The target was the DNA-binding response regulator ArlR from Bacillales, possibly a single domain of it.

Target sequence: GSKDIIDVNGITIDKNAFKVTVNGAEIELTKTEYDLLYLLAENKNHVMQREQILNHVWGYNSEVETNVVDVYIRYLRNKLKPYDRDKMIETVRGVGYVIR

Starting minibinder sequence: SSSEEESAESEAAKEKILNQFLQLIAELEKAKGNKKERAKVVKKLRSFLKKVVKGPDDSEVFEKIIEVIKKAPKETRKIIMKILFEVFEDD

In silico complex, binder last:
């Protein structure tokens, strides 16, 4: 819908176009990376548990281990790092991840 | 252009890695019922997945590996996900 576009910390996220831009530069993400980033941005300031992230991005009963979430967070941070945006994704130890 | 050629070569390298993974899965399935052979394949799978997870990041490769795991028979999925859990724990 019309609410598939989010601006957070200088990042523009367009779910319909599968595009993320930072300071006018497009960042190439896989679909899974994009969905993960969008989920966190859509829930700004709300800590998302690793199981909640898994269920939303990979679906209920996917049988994928929650540690896979941690791998994708690392991928996102690495792709955001050249733009000084990797730290906007914060780890909440023992719980999950949040974009503040 | 040269970026398109580099992208095509990168995709070919990713396909080779994926084909190696598919071969290891086939070996695991072939070793069904043979405890000694299964242990050998599990060791190979652990080494392979450790390189994928702890080596240079390539999200497209990892995503394709996850897709393959999701399509595998249930017993095979459980074995491979256990290996991944162990790899994540090893730092």
């Amino acid at each position: 819908g019309s609410k598939d576009i989010i601006d957070v910390n200088g990042i523009t996220i367009d779910k319909n176009a599968f595009k993320v831009t930072v300071n006018g530069a497009e960042i190439e993400l896989t679909k899974t990376e994009y969905d993960l980033l969008y989920l966190l941005a859509e829930n700004k300031n709300h800590v998302m548990q690793r199981e909640q992230i898994l269920n939303h991005v990979w679906g209920y009963n996917s049988e994928v281990e929650t540690n896979v979430v941690d791998v994708y967070i690392r991928y996102l941070r690495n792709k955001l790092k050249p733009y000084d945006r990797d730290k906007m994704i914060e780890t909440v130890r023992g719980v999950g991840y949040v974009i503040r | 252009s040269s970026s398109e050629e580099e992208s095509a070569e990168s995709e070919a390298a990713k396909e080779k890695i994926l084909n190696q993974f598919l071969q290891l899965i086939a070996e695991l399935e072939k070793a069904k019922g043979n405890k000694k052979e299964r242990a050998k394949v599990v060791k190979k799978l652990r080494s392979f997945l450790k390189k994928v997870v702890k080596g240079p990041d390539d999200s497209e490769v990892f995503e394709k590996i996850i897709e393959v795991i999701k399509k595998a028979p249930k017993e095979t999925r459980k074995i491979i996900m256990k290996i991944l859990f162990e790899v994540f724990e090893d730092d």

Nothing was measured in a lab, so every structure and effect described here is a computed prediction.

Step 1 applied E60D/R77K/F85K/D91Q to the binder. Arg77 had formed a salt bridge with target Glu63, Glu60 and Phe85 had grazed target Thr30 and Asn67 respectively, and Asp91 had no steady contact. Computed binding went up, and this became the parent sequence. Lys77 gave up the salt bridge, but Lys85 packed on target Glu65, and binder Lys70 gained a hydrogen bond to the backbone of target Trp58. A lysine may suit that acidic loop, though no edit could be credited alone.

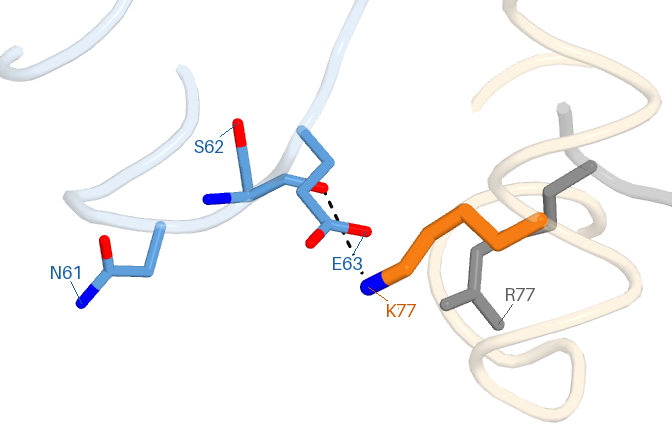
R77K near target Asn61, Ser62 and Glu63, with the old side chain gray, the new one orange and target residues blue. Dashes in these pictures mark polar contacts in a single prediction; the text follows the consensus of the predictions, so the two can differ.

Step 2 tried S59A/M81F. Binder Ser59, in helix 3, had hydrogen-bonded to target Glu33 and Lys79 and packed on Tyr75, while Met81, in helix 4, lay against target Val64 and Glu65. The modelled interface deteriorated sharply, and both edits were dropped. The binder could not be placed reliably. Losing the serine hydroxyl was a plausible cause, though Phe81 may have contributed.

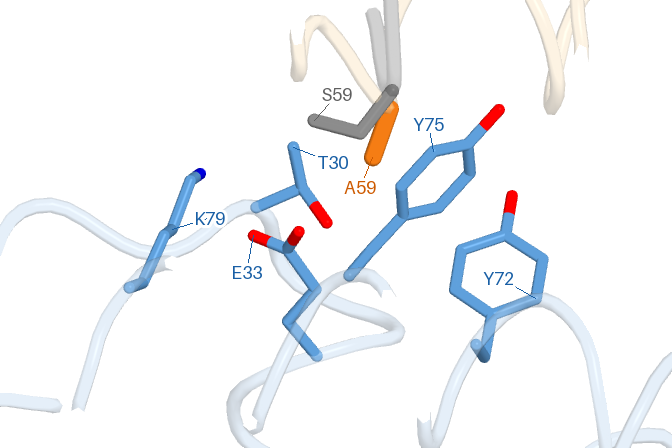
S59A with target Thr30, Glu33, Tyr72, Tyr75 and Lys79.

In step 3, K77E/K78L replaced two helix 4 lysines that had only brushed the target loop around Glu63. Computed binding rose, and the pair was carried forward. Both new side chains packed on target Glu63, and binder Lys74 formed a salt bridge with it. Adding an acid beside an acid was not obviously favorable, so the benefit may have come indirectly, through Lys74.

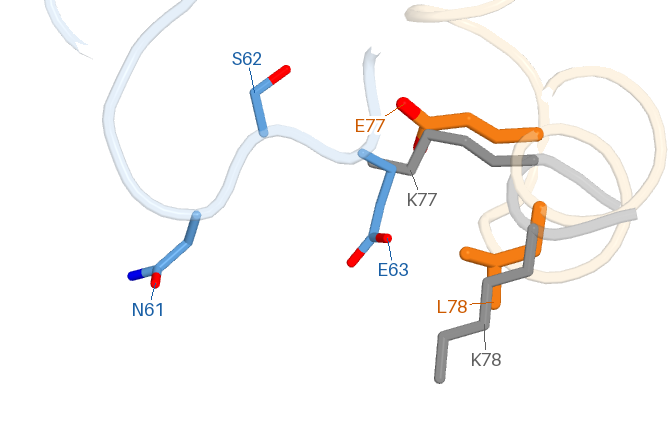
K77E/K78L beside target Asn61, Ser62 and Glu63.

Step 4 was D57N/E63D. Binder Asp57, in a loop, had made a salt bridge with target Arg74, hydrogen-bonded to Asn78 and packed on Tyr75. The binder's own Glu63, in helix 3, had hydrogen-bonded to target Thr30, Thr32 and Tyr72 and to the backbone of Lys31 and Thr32. Computed binding fell steeply, leaving the parent sequence unchanged. Neutral Asn57 only skimmed Tyr75, and Asp63 kept bonds to Thr32 and Tyr72 but lost Thr30 and the target backbone. Both the missing charge and the shorter reach probably mattered.

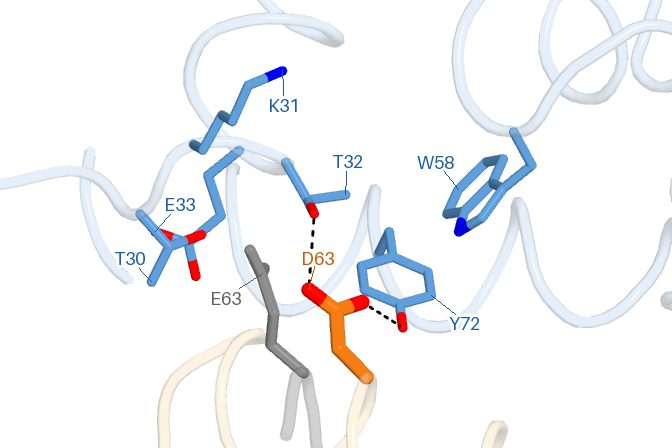
E63D with target Thr30, Lys31, Thr32, Glu33, Trp58 and Tyr72.

Step 5 made the single edit M81W, where the methionine now packed only on target Val64. The modelled interface improved, and Trp81 joined the parent sequence. It spread across target Glu63, Val64 and Glu65 and hydrogen-bonded to the backbone of Glu63, while binder Ile66 regained packing on target Val68. The indole likely suited this loop by offering both a broad face and an NH donor.

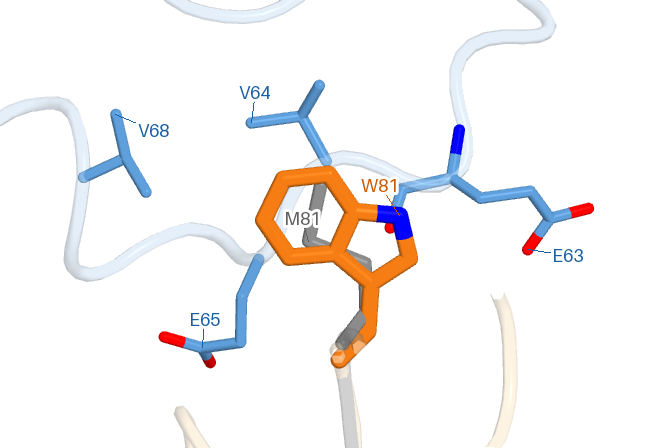
M81W against target Glu63, Val64, Glu65 and Val68.

Step 6 combined F62M/E63D/W81F/F88L. Binder Phe62 had packed on target Val68, Val71, Tyr72 and Tyr75, and Phe88 on Asn67, Val68 and Val71. Binder Glu63 had held the two target threonines and Tyr72, and Trp81 the acidic loop. Computed binding dropped heavily, and the set was discarded. No dependable pose emerged, so the loss could not be traced to any one of these trimmed side chains.

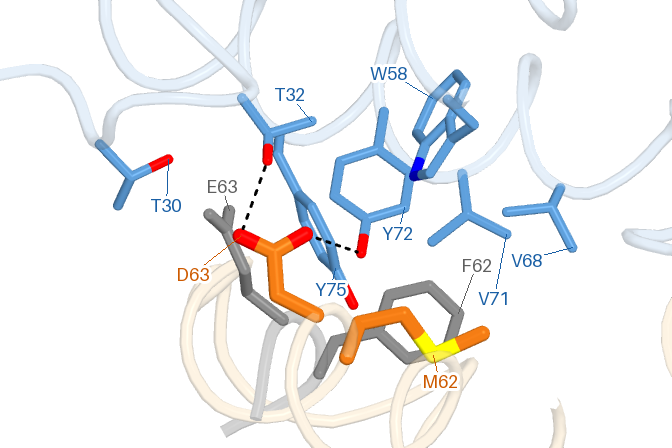
E63D and F62M with target Thr30, Thr32, Trp58, Val68, Val71, Tyr72 and Tyr75.

Step 7 introduced V53F/E63D. Binder Val53, in helix 2, had lightly touched target Arg74, and binder Glu63 had bonded to target Thr30, Thr32 and Tyr72. A large deterioration of the modelled interface followed, and neither edit was kept. Phe53 packed on target Val71. Asp63 retained its three partners but lost the Thr32 backbone bond and the packing on both threonines. Binder Ser59 and Trp81 each lost a hydrogen bond too, suggesting that the binder had shifted.

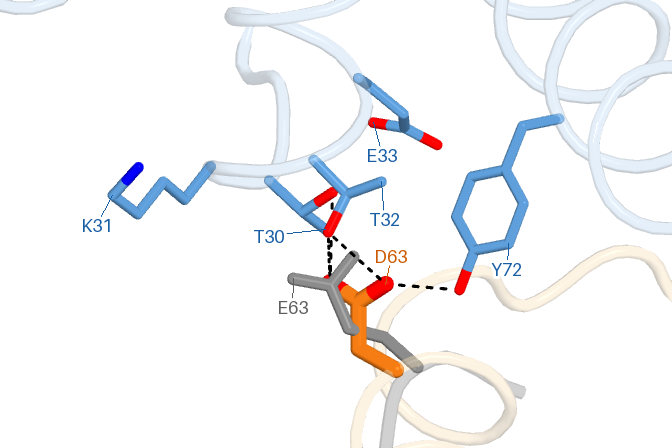
E63D among target Thr30, Lys31, Thr32, Glu33 and Tyr72.

In step 8, V53F/I83T changed the same valine near target Arg74, along with binder Ile83, which had no steady target contact. Computed binding went far down, and the parent sequence stayed. Phe53 again packed on target Val71, and Thr83 made no lasting contact. The contacts did not explain the loss; the bulky ring or the polar threonine may have disturbed the binder's own packing.

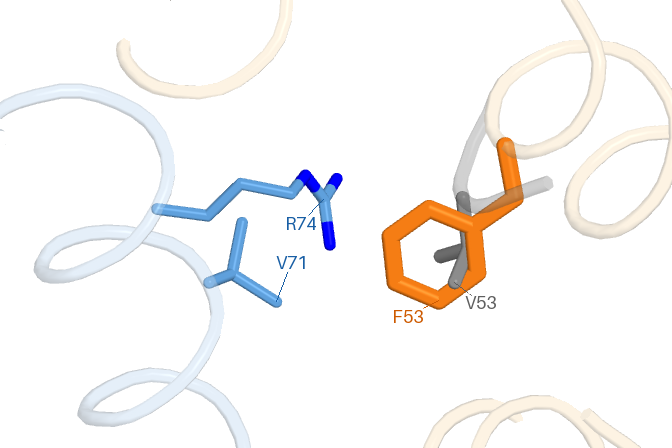
V53F near target Val71 and Arg74.

Step 9 tested W81F/I83T, changing the tryptophan bonded to the backbone of target Glu63 and the isoleucine outside the interface. The modelled interface deteriorated, and the edits were set aside. Phe81 still covered target Glu63, Val64 and Glu65 but could not donate the hydrogen bond. That pointed to a role for the indole NH, although Thr83 may have shared the cost.

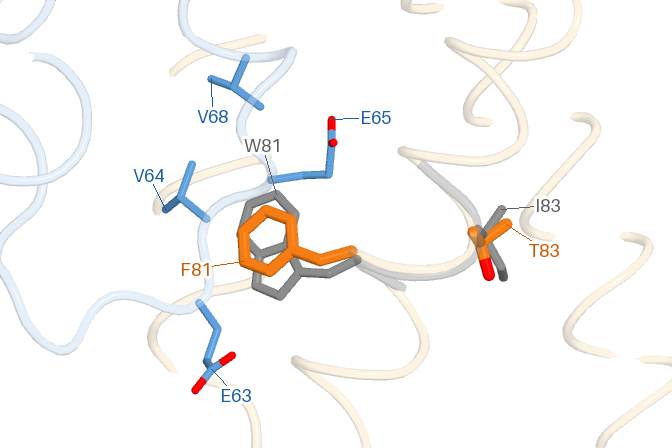
W81F/I83T with target Glu63, Val64, Glu65 and Val68.

Step 10 brought K70R/A72Q. Binder Lys70, in helix 3, had packed on target Val64, while Ala72, in a loop, had no steady contact. Computed binding went up, giving a new parent sequence. Arg70 kept Val64, packed on target Trp58 and hydrogen-bonded to its backbone. Gln72 stayed clear of the target, so the arginine's flat, donor-rich guanidinium was the likelier contributor, though it was not tested alone.

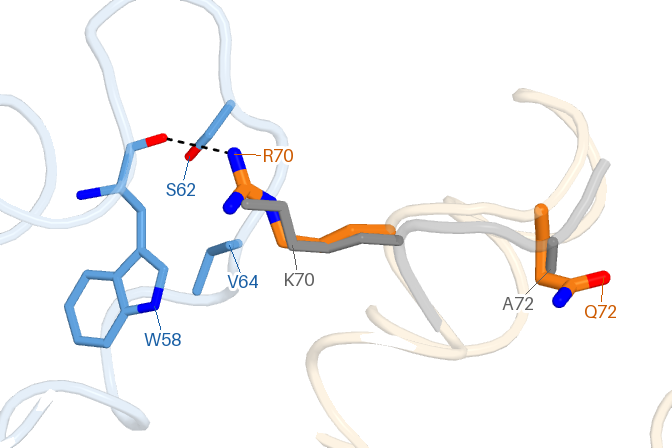
K70R/A72Q with target Trp58, Ser62 and Val64.

Step 11 applied E37K/D57N/E63D/E77R. Binder Glu37 had no steady contact, Asp57 had paired with target Arg74, binder Glu63 had held target Thr30, Thr32 and Tyr72, and Glu77 had packed on target Glu63. The modelled interface deteriorated badly, and nothing was retained. Arg77 formed a salt bridge with target Glu63, but Asn57 lost target Arg74 and Asn78, and Asp63 lost Thr30. The new ion pair apparently could not offset those losses.

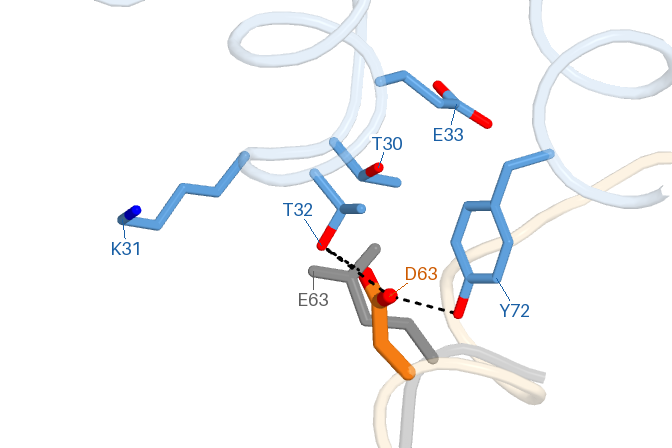
E63D beside target Thr30, Lys31, Thr32, Glu33 and Tyr72.

Step 12 paired F62M/W81F, at the binder residues covering the target's valine and tyrosine patch and its acidic loop. Computed binding plunged, and the parent sequence was kept. The prediction settled on no reliable arrangement. Since Phe81 had accompanied a milder loss in step 9, replacing the rigid ring of Phe62 with flexible methionine probably added much of the damage.

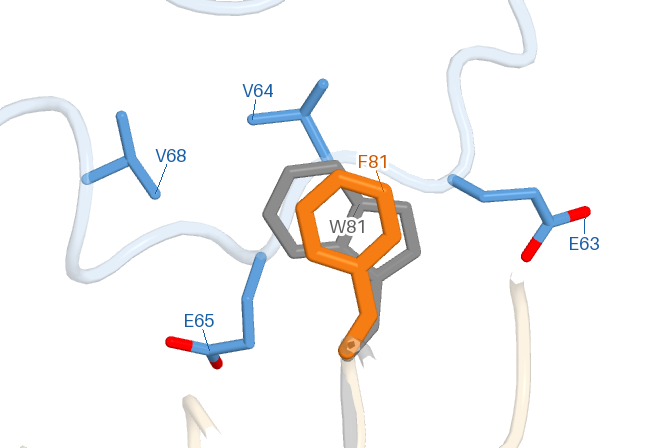
W81F with target Glu63, Val64, Glu65 and Val68.

Step 13 was D58G/F62I/E63Q/I66S. Binder Asp58 had grazed target Tyr75, Phe62 and Ile66 had shared target Val68, and binder Glu63 had bonded around target Thr32. The modelled interface deteriorated severely, and the edits were abandoned. With no trustworthy pose, the cause stayed uncertain, but helix 3 had given up both nonpolar bulk and a charged acceptor.

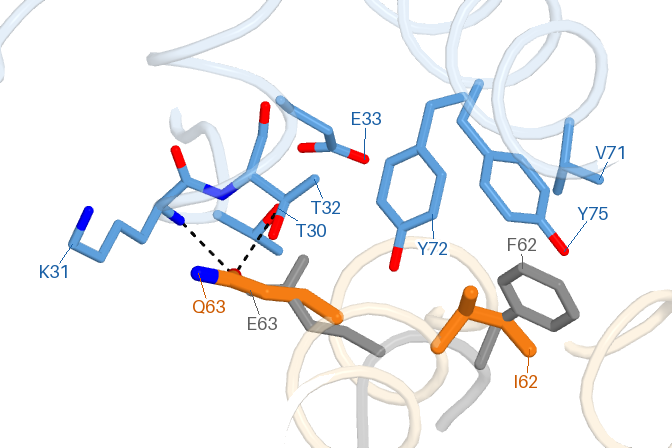
E63Q and F62I with target Thr30, Lys31, Thr32, Glu33, Val71, Tyr72 and Tyr75.

In step 14, I66W/L84F enlarged two binder residues facing target Val68, which Ile66 had packed on and Leu84 had just reached. Computed binding went down sharply, so the parent sequence stood. The complex could not be modelled with confidence, perhaps because there was too little room for two more rings.

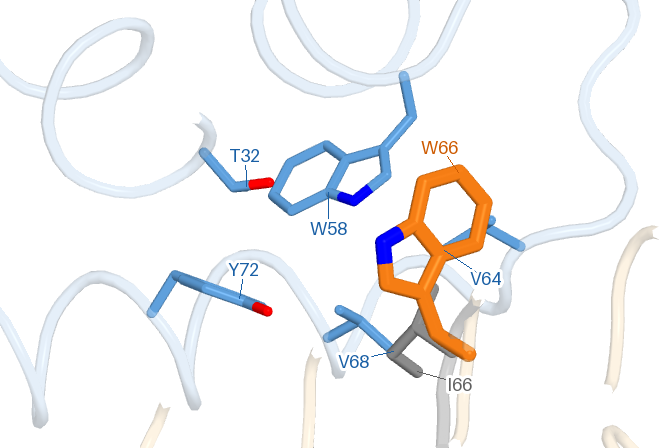
I66W with target Thr32, Trp58, Val64, Val68 and Tyr72.

Step 15 made the reversion L78K, where the binder's leucine had packed on target Glu63. Computed binding was essentially unchanged, and Leu78 was retained. Lys78 packed on the same glutamate, while binder Lys74 lost its salt bridge. Neither the leucine nor that bridge therefore seemed essential, leaving the gain in step 3 without a clear explanation.

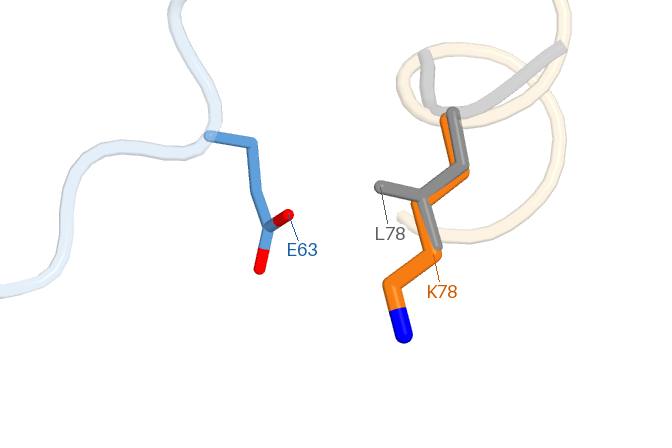
L78K beside target Glu63.

Step 16 tried E63D/E77R. Binder Glu63 had bonded to target Thr30, Thr32 and Tyr72, and Glu77 had rested on target Glu63. The modelled interface deteriorated greatly, and the pair was rejected. Arg77 made its salt bridge as binder Lys74 lost its own. Asp63 again missed the backbone of target Thr32, and packing was lost between binder Ile66 and target Val68 and between binder Arg70 and target Trp58. The shorter acid may have pulled helix 3 out of position.

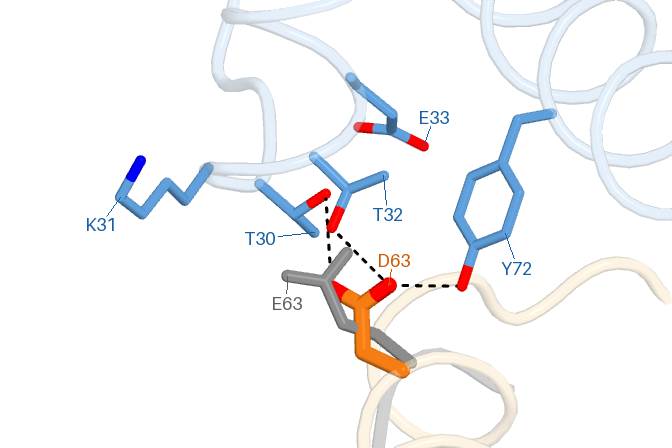
E63D with target Thr30, Lys31, Thr32, Glu33 and Tyr72.

Step 17 applied D57N/E77A. Binder Asp57 had engaged target Arg74, Tyr75 and Asn78, and Glu77 had packed on target Glu63. Computed binding fell a long way, and the parent sequence remained. Asn57 kept only a faint touch on Tyr75, and binder Ala77 and Leu78 both lost hold of the acidic loop. Removing the charge opposite Arg74 was a likely cause, though not an isolated one.

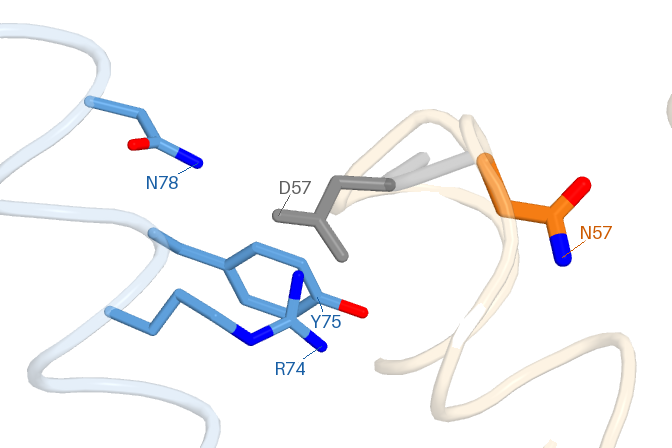
D57N near target Arg74, Tyr75 and Asn78.

The best design was the parent sequence from step 10, carrying E60D/K70R/A72Q/R77E/K78L/M81W/F85K/D91Q. Its computed binding was far above that of the start, and its interface was predicted with confidence.

Final sequence: SSSEEESAESEAAKEKILNQFLQLIAELEKAKGNKKERAKVVKKLRSFLKKVVKGPDDSDVFEKIIEVIRKQPKETELIIWKILKEVFEDQ

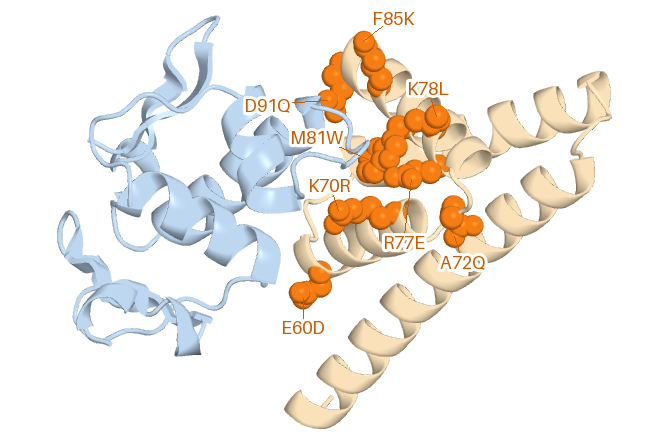
The whole final complex, with the target pale blue, the binder pale orange and side chains that differ from the start as orange spheres.

The predictions favored a binder that covered target Val68, Val71, Tyr72 and Tyr75 with nonpolar side chains: Phe62 centrally, with Ile66 and Phe88 alongside. Around these, they favored Asp57 against target Arg74 and Asn78, a Ser59 hydroxyl for target Glu33 and Lys79, and a full-length glutamate at binder position 63 for target Thr30, Thr32 and Tyr72. The target's Trp58 and its Glu63 to Glu65 loop suited large side chains able to pack and donate a backbone hydrogen bond, namely Arg70 and Trp81, of which only Trp81 was tested alone. Binder position 78 accepted leucine or lysine.

The changes to avoid, all inferred from combined edits, were neutralizing binder Asp57, shortening binder Glu63, removing the Ser59 hydroxyl or the Phe62 ring, swapping Trp81 for phenylalanine, and adding bulky rings at binder positions 53, 66 or 84.